# Designing a minibinder against the helices and G60 loop of HigA

Target, bacterial HigA (the sequence may be one domain of it): MARPAIHPGEILADELNELGISASELARSLHIPTNRITQILKGQRGITADTALRLGRWFGTGAELWLNLQKTYELRLAQELAGEEIKKTIQPRSSINNQPLVQV

Starting binder, an 88-residue minibinder: GIEELIKEAKELLEELKEIVEVMKGRGIDSSELENWIFHRERAVNYNEFLYENREKLSEAELAIVASALRIIIAAMKINIDVYRERLQ

A model of the two together, with the target as the first chain:
């Protein structure tokens, strides 16, 4: 069963709900505008390096975790939208490049 | 509780290490995932260390430990799904 693209904002939303913290409370703690947080929570805005640094420090997870989540989301979404067409129309340069993890 | 979070995180780390072994058995470059696992395992171990010394922590500090573990667990579950799907 294929997994849907999971926006990193879903993880952030789940954690804010667990902690009982509003978007405005988090934004204040991170010293950024509230609408940046709310747009991320809605899946309308990606996590930039600046936001990842702030989240990583506040949550103690490190910034790279958040950037990796963003990268995974973007790649998964692109695979869902165009993956079959890309696989059908673009061939690896040679058979040695046909690794499952270098796939569409 | 935090003990259950630590247990779950360690189980997920083992699943990720199993995926690395499958990749190696198929000749697939696993170095990026191995590096990712290394950093996640260090983070889990650090939070376990904080929990083992919890008598020195406030309730707010313990909530931070729990929060970090929950976020790490969620990220690990996503990566497990991604890599398992790619290996199908």
């Amino acid at each position: 069963m294929a997994r849907p693209a999971i926006h990193p904002g879903e993880i952030l939303a789940d954690e804010l709900n667990e902690l009982g913290i509003s978007a405005s409370e988090l934004a204040r703690s991170l010293h950024i505008p509230t609408n940046r947080i709310t747009q991320i929570l809605k899946g309308q805005r990606g996590i930039t390096a600046d936001t990842a640094l702030r989240l990583g420090r506040w949550f103690g997870t490190g910034a790279e975790l958040w950037l990796n989540l963003q990268k995974t989301y973007e790649l998964r979404l692109a695979q869902e939208l165009a993956g079959e067409e890309i696989k059908k129309t673009i061939q690896p340069r040679s058979s040695i490049n046909n690794q499952p993890l270098v796939q569409v | 509780g935090i003990e259950e979070l630590i247990k779950e995180a360690k189980e997920l780390l083992e699943e990720l290490k199993e995926i690395v072994e499958v990749m190696k058995g198929r000749g697939i470059d696993s170095s990026e995932l191995e590096n990712w696992i290394f950093h996640r395992e260090r983070a889990v171990n650090y939070n376990e260390f904080l929990y083992e010394n919890r008598e020195k922590l406030s309730e707010a500090e313990l909530a931070i430990v729990a929060s970090a573990l929950r976020i790490i667990i969620a990220a690990m579950k996503i990566n497990i799904d991604v890599y398992r799907e790619r290996l199908q």

HigA is the antitoxin of a bacterial toxin–antitoxin pair. The site on it is mixed. Target I11, L19, W58, F59, L65, W66 and L69 offer greasy surface, E15, E18 and E64 bring negative charge, and R3, K71 and R76 bring positive charge. The loop at G60 and T61 adds exposed backbone. The binder meets this surface mainly with its helices 2 and 3. Every structure and every verdict on binding below is computed by structure prediction; nothing has been measured.

Each step changes the best design so far and is compared with it.

## Helix 2 beside the G60 loop

The first step combines N47->Q and F49->K, both on binder helix 2. Computed binding goes up by a large margin, and both changes are carried forward. Neither original residue has a steady contact with the target. Q47 now hydrogen-bonds to the backbone of target G60, while K49 still touches nothing. The longer amide side chain probably helps by reaching the loop, though this step cannot separate its effect from that of K49.

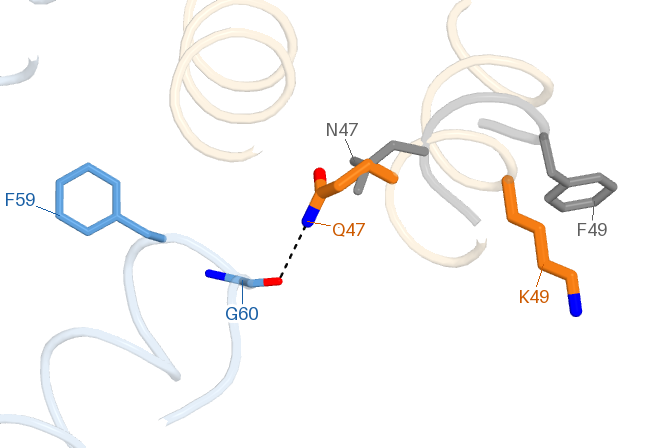
N47->Q and F49->K beside target F59 and G60, with the old side chains in gray, the new ones in orange and the target in blue. The close-ups each come from a single predicted structure, whose polar contacts are dashed; only those that persist from model to model count as bonds in the text.

Next comes F38->K, also on helix 2. Computed binding stays about level, so F38 is kept. Neither side chain has a steady target contact, which fits the flat result. Nearby, binder H39 picks up a hydrogen bond to target E64, but without a visible benefit.

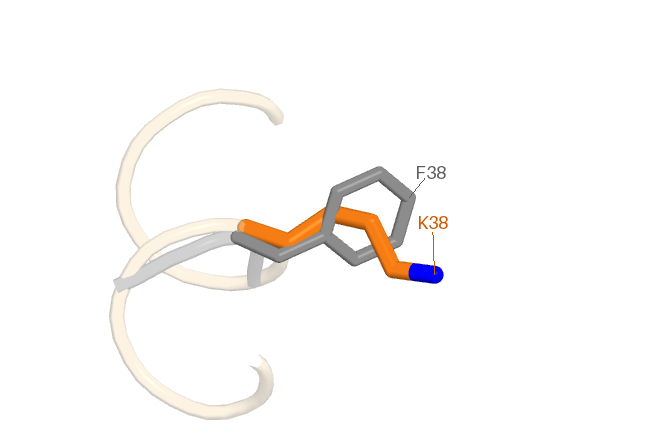
F38->K, with no target residue close enough to be drawn.

## Helix 3, from R3 to the greasy center

D81->Y sits on binder helix 3, near target R3. The prediction hardly moves, and D81 stays. D81 both touches R3 and forms a salt bridge with it; Y81 keeps the touch and loses the charge pairing. Contact between the aromatic ring and R3 may make up for the lost salt bridge.

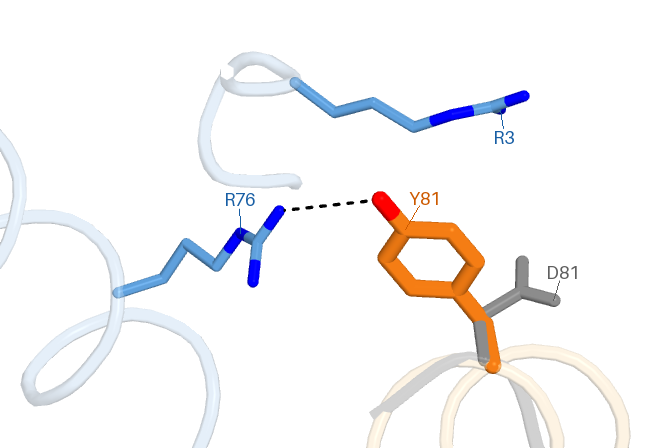
D81->Y near target R3 and R76.

The following step pairs I71->T with R86->F, both on helix 3. Together they are predicted to weaken binding greatly, and neither is kept. I71 lies against target I11, E15, F59, T61, L65 and W66, while R86 only grazes Q103. The model no longer places the complex with confidence, so the new contacts cannot be read. Threonine is smaller and more polar than isoleucine, a likely handicap in this greasy pocket, but the pair leaves the blame shared.

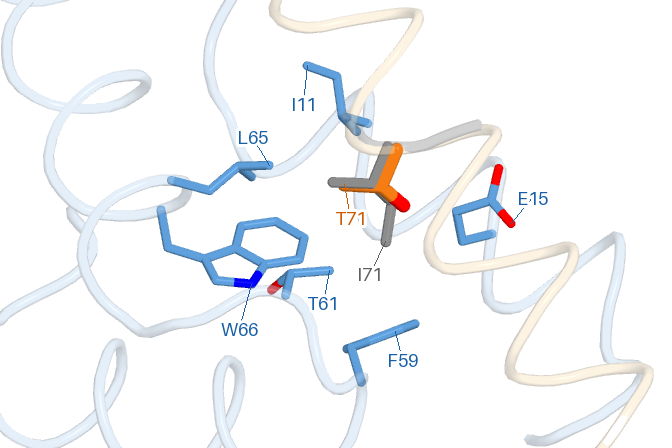
I71->T among target I11, E15, F59, T61, L65 and W66.

E32->V on helix 2 and R70->L on helix 3 are changed together. The pair is predicted to destabilize the complex severely, and the best design so far stands. E32 forms a salt bridge with target K71, and R70 forms one with E15 while also lying against E18. Both replacements are uncharged, so neither salt bridge can form. That plausibly explains the drop, although the binding pose itself is now uncertain.

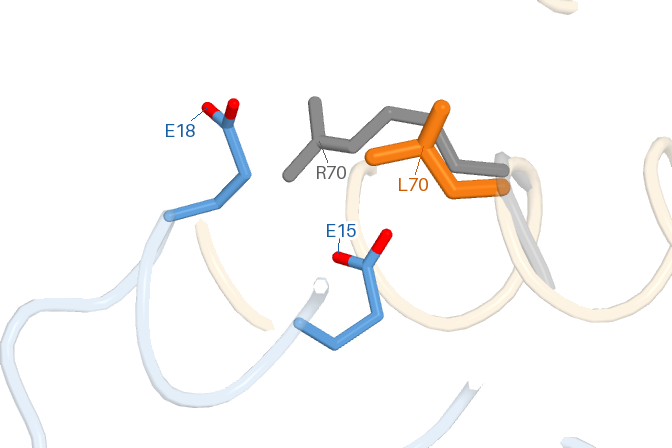
R70->L laid onto the earlier design's pose, with target E15 and E18.

A68->Q and A74->M both enlarge alanines on helix 3. Computed binding falls sharply, and both alanines remain. A68 lightly touches target F59 and T61, and A74 rests against I11. No reliable arrangement emerges for the new side chains. Crowding is a reasonable guess, since both are much bulkier, but the two effects are not separated.

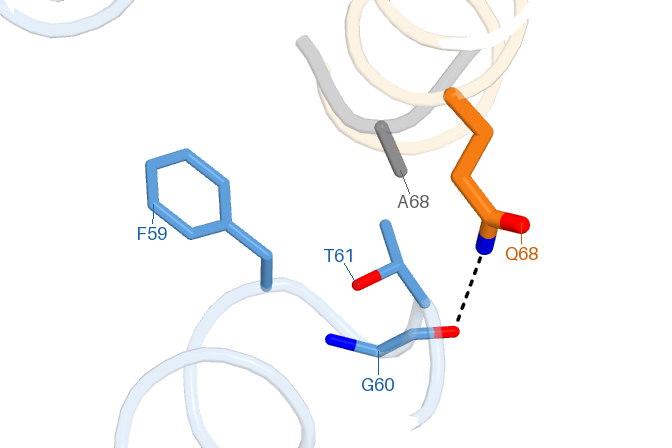
A68->Q near target F59, G60 and T61.

## Around N68, L65 and K71

W36->F, on helix 2, stands alone. It is predicted to strengthen binding clearly, and F36 joins the best design so far. Both aromatic rings lie against target N68. The smaller ring may fit there more easily; alongside it, binder H39 comes to rest against E64 and binder N79 gains a hydrogen bond to N68.

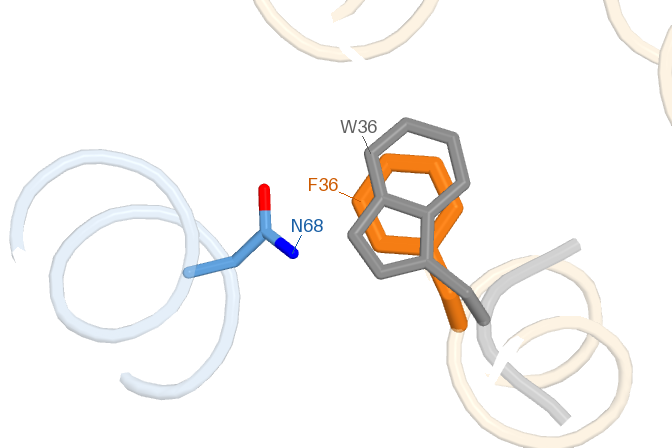
W36->F against target N68.

E32->M on helix 2 is combined with A75->G on helix 3. The complex is predicted to be less stable, and the step is not adopted. M32 merely brushes target K71, where E32 has a salt bridge. G75 keeps only a faint touch on L69, where A75 rests against both L65 and L69. Lost charge pairing and lost greasy contact could each contribute.

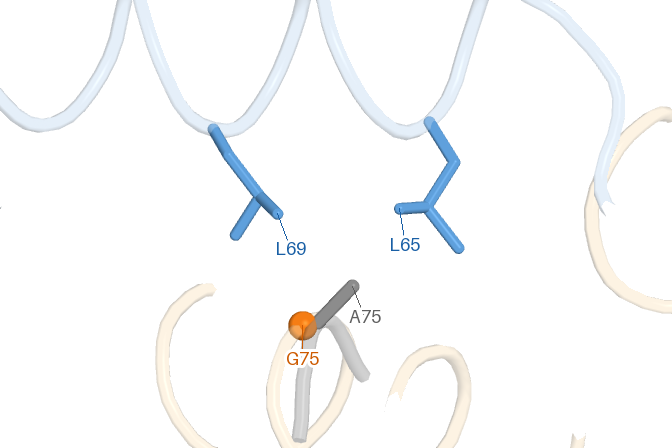
A75->G near target L65 and L69.

E32->D on helix 2 now comes with E85->L on helix 3. Computed binding drops a long way, and both glutamates are retained. D32 keeps the negative charge but has no steady contact with target K71, probably because its side chain is shorter. L85 gives up a salt bridge with R3 for contact with A2. The pairing leaves open which loss matters more.

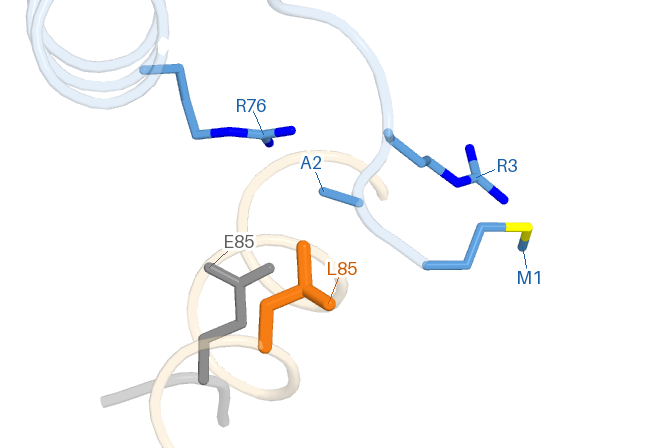
E85->L near target M1, A2, R3 and R76.

R40->H on helix 2 and A75->L on helix 3 form the next pair. Binding is predicted to weaken, so R40 and A75 stay. H40 still lies against target L65 but loses R40's hydrogen bond to the backbone of T61. L75 adds N68 to the L65 and L69 contacts of A75. Yet binder I78 lets go of I6, and N79 loses its bond to N68. The larger leucine may push helix 3 out of its preferred fit.

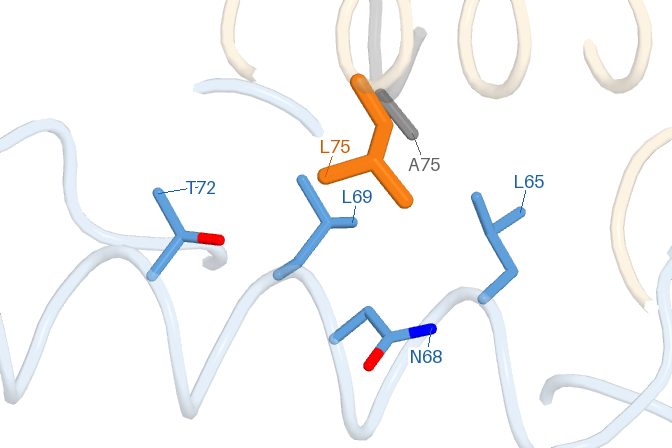
A75->L near target L65, N68, L69 and T72.

## The E15 contact and the ridge of helix 3

R70->E reverses a charge on helix 3. This single change is predicted to weaken binding drastically, and R70 remains. R70 forms a salt bridge with target E15 and also lies against E18. A glutamate there would face two negative residues, so repulsion is the likely cause, even though the new pose is too uncertain to show it.

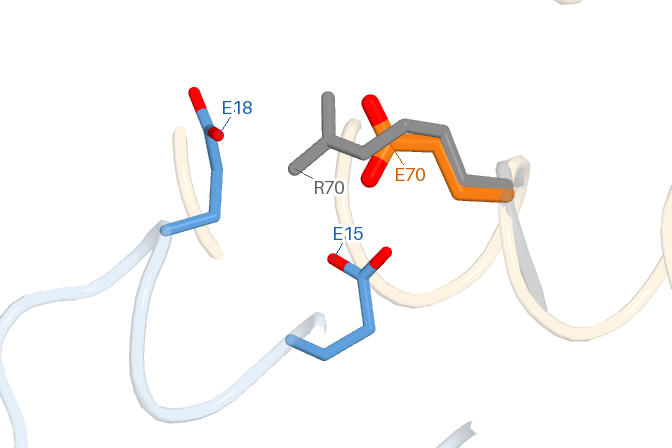
R70->E laid onto the earlier design's pose, with target E15 and E18.

A68->Y and I78->H, both on helix 3, are tested together. The predicted loss is again large, and neither is taken up. A68 has only slight contact with target F59 and T61, whereas I78 rests against I6 and T72. The model gives no dependable placement for the new pair. A bulky ring in place of a small alanine and a polar one in place of isoleucine both look unfavorable.

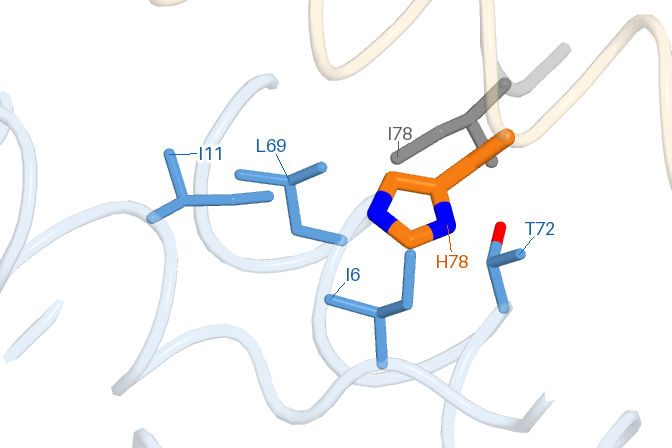
I78->H near target I6, I11, L69 and T72.

N79->H, on helix 3, is made alone. Computed binding goes down, and N79 is kept. N79 hydrogen-bonds to target N68; H79 only grazes N68 and T72. Losing that polar contact is the simplest explanation.

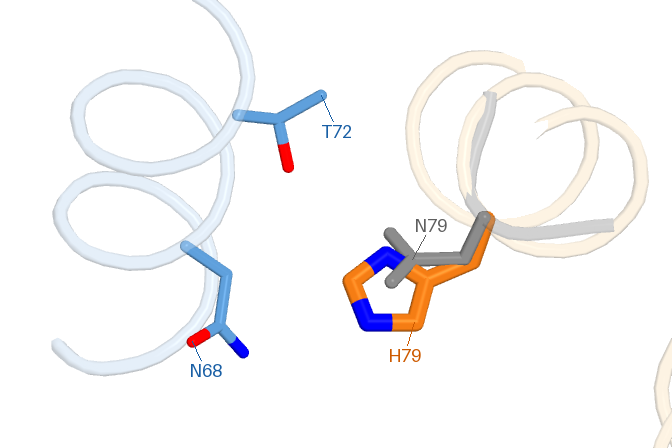
N79->H near target N68 and T72.

The same N79->H returns with Q47->T on helix 2. Now the predicted loss is large, and the best design so far is unchanged. H79 again has only glancing contact with target N68 and T72, while T47 loses Q47's hydrogen bond to the backbone of G60. Because N79->H alone costs less, the extra damage points to Q47, probably because threonine is too short to keep that bond.

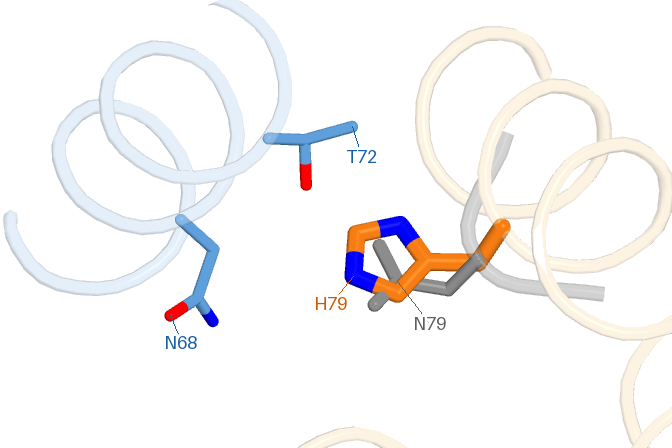
N79->H, here made together with Q47->T, near target N68 and T72.

I78->S is a single change on helix 3. It is predicted to destabilize the complex strongly, and I78 stays. I78 lies against target I6 and T72; S78 barely reaches T72, and binder N79 loses its bond to N68. A small polar side chain probably cannot replace isoleucine's greasy contact.

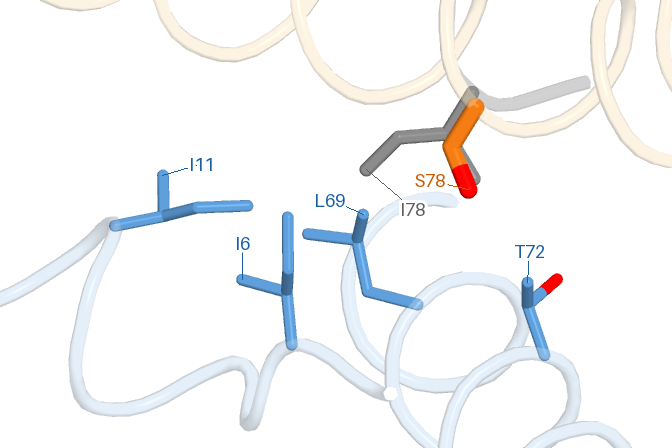
I78->S near target I6, I11, L69 and T72.

## The R76 edge, the L19 side and the T61 loop

V82->W enlarges a helix 3 residue near target R76. Binding is predicted to weaken, and V82 is retained. V82 hardly touches T72, whereas W82 lies against T72, L75 and R76. The added contact does not explain the decline, though binder R86 now sits near R76, and their like charges may offset some of the gain.

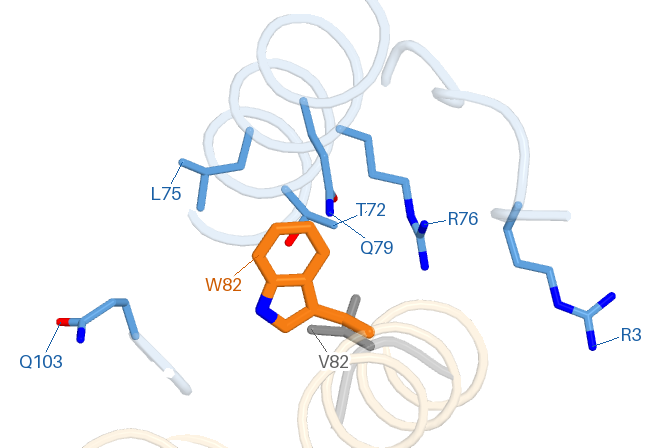
V82->W near target R3, T72, L75, R76, Q79 and Q103.

A63->G and E85->D are both on helix 3. Together they lower computed binding severely, and neither is carried forward. D85 keeps a salt bridge, now with target R76 instead of R3. G63 loses A63's light touch on L19, and nearby binder contacts with W58, L19 and E15 disappear. Glycine's flexibility may loosen the helix here, but the pair does not prove it.

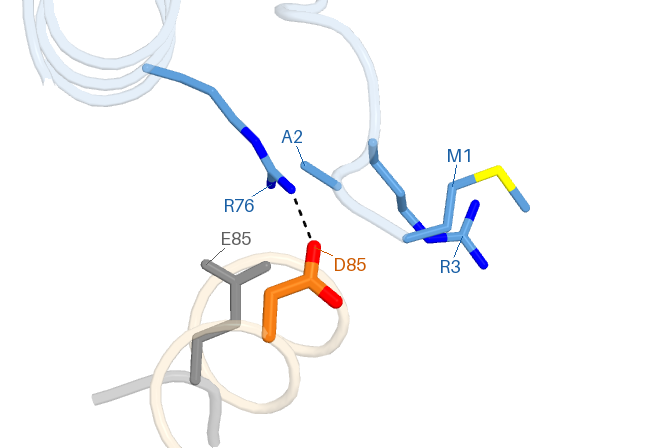
E85->D near target M1, A2, R3 and R76.

E4->D on helix 1 is joined by R40->M on helix 2. The pair is predicted to stabilize the complex, and both changes enter the best design so far. Position 4 has no steady target contact before or after. M40 keeps R40's contact with target L65 but gives up the hydrogen bond to the T61 backbone. Its nonpolar side chain may suit L65 better. Meanwhile binder A43 meets T61, Y46 meets G60, and Q47 also bonds to the F59 backbone. The same three gains accompany R40->H in a weaker design, so they are not sufficient by themselves.

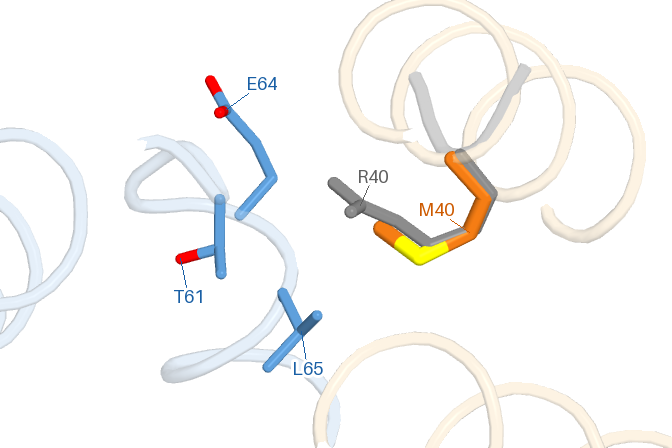
R40->M near target T61, E64 and L65.

E32->Y on helix 2 and I78->F on helix 3 are made together. Computed binding declines, and E32 and I78 remain. Y32 gains a hydrogen bond to target N68 and rests against K71, but the salt bridge is gone. F78 touches R3, I6, I11 and L69, more than I78 does. Contact number therefore does not explain the result; the missing charge pair or the larger ring might.

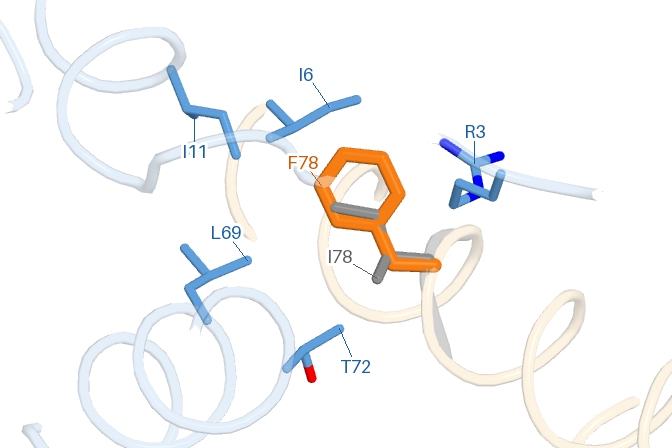
I78->F near target R3, I6, I11, L69 and T72.

## The best design overall

The best design carries E4->D, W36->F, R40->M, N47->Q and F49->K, and its predicted binding is far stronger than that of the start. Its sequence: GIEDLIKEAKELLEELKEIVEVMKGRGIDSSELENFIFHMERAVNYQEKLYENREKLSEAELAIVASALRIIIAAMKINIDVYRERLQ

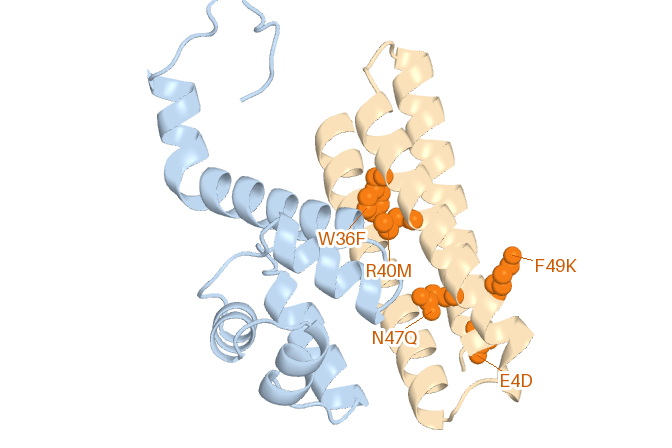
The whole final complex, with the target in pale blue, the binder in pale orange and the side chains that differ from the start as orange spheres.

## What this target wants from a binder

At the greasy center, the predictions favor isoleucine at binder positions 71 and 78. Serine at 78 is costly by itself; the evidence against threonine at 71, and against histidine or phenylalanine at 78, comes from pairs. Alanine is the safest choice at 68, 74 and 75, where every tested replacement sits in a losing pair.

Charge should complement the target. Arginine at 70 suits E15, and reversing its charge is strongly disfavored. Glutamate at 32 suits K71, and glutamate at 85 can pair with R3 or R76, though neither position is tested alone. At 81, aspartate and tyrosine come out about equal.

Along N68 and the G60 loop, the predictions favor phenylalanine at 36, asparagine at 79 and a glutamine at 47 that can reach the loop backbone. Methionine at 40 looks suitable against L65, with the caveat that it arrives with E4->D. What to avoid is mismatched charge, small polar residues in greasy contacts, and bulk added simply to gain contact: V82->W touches more of the target and is still predicted to bind less well.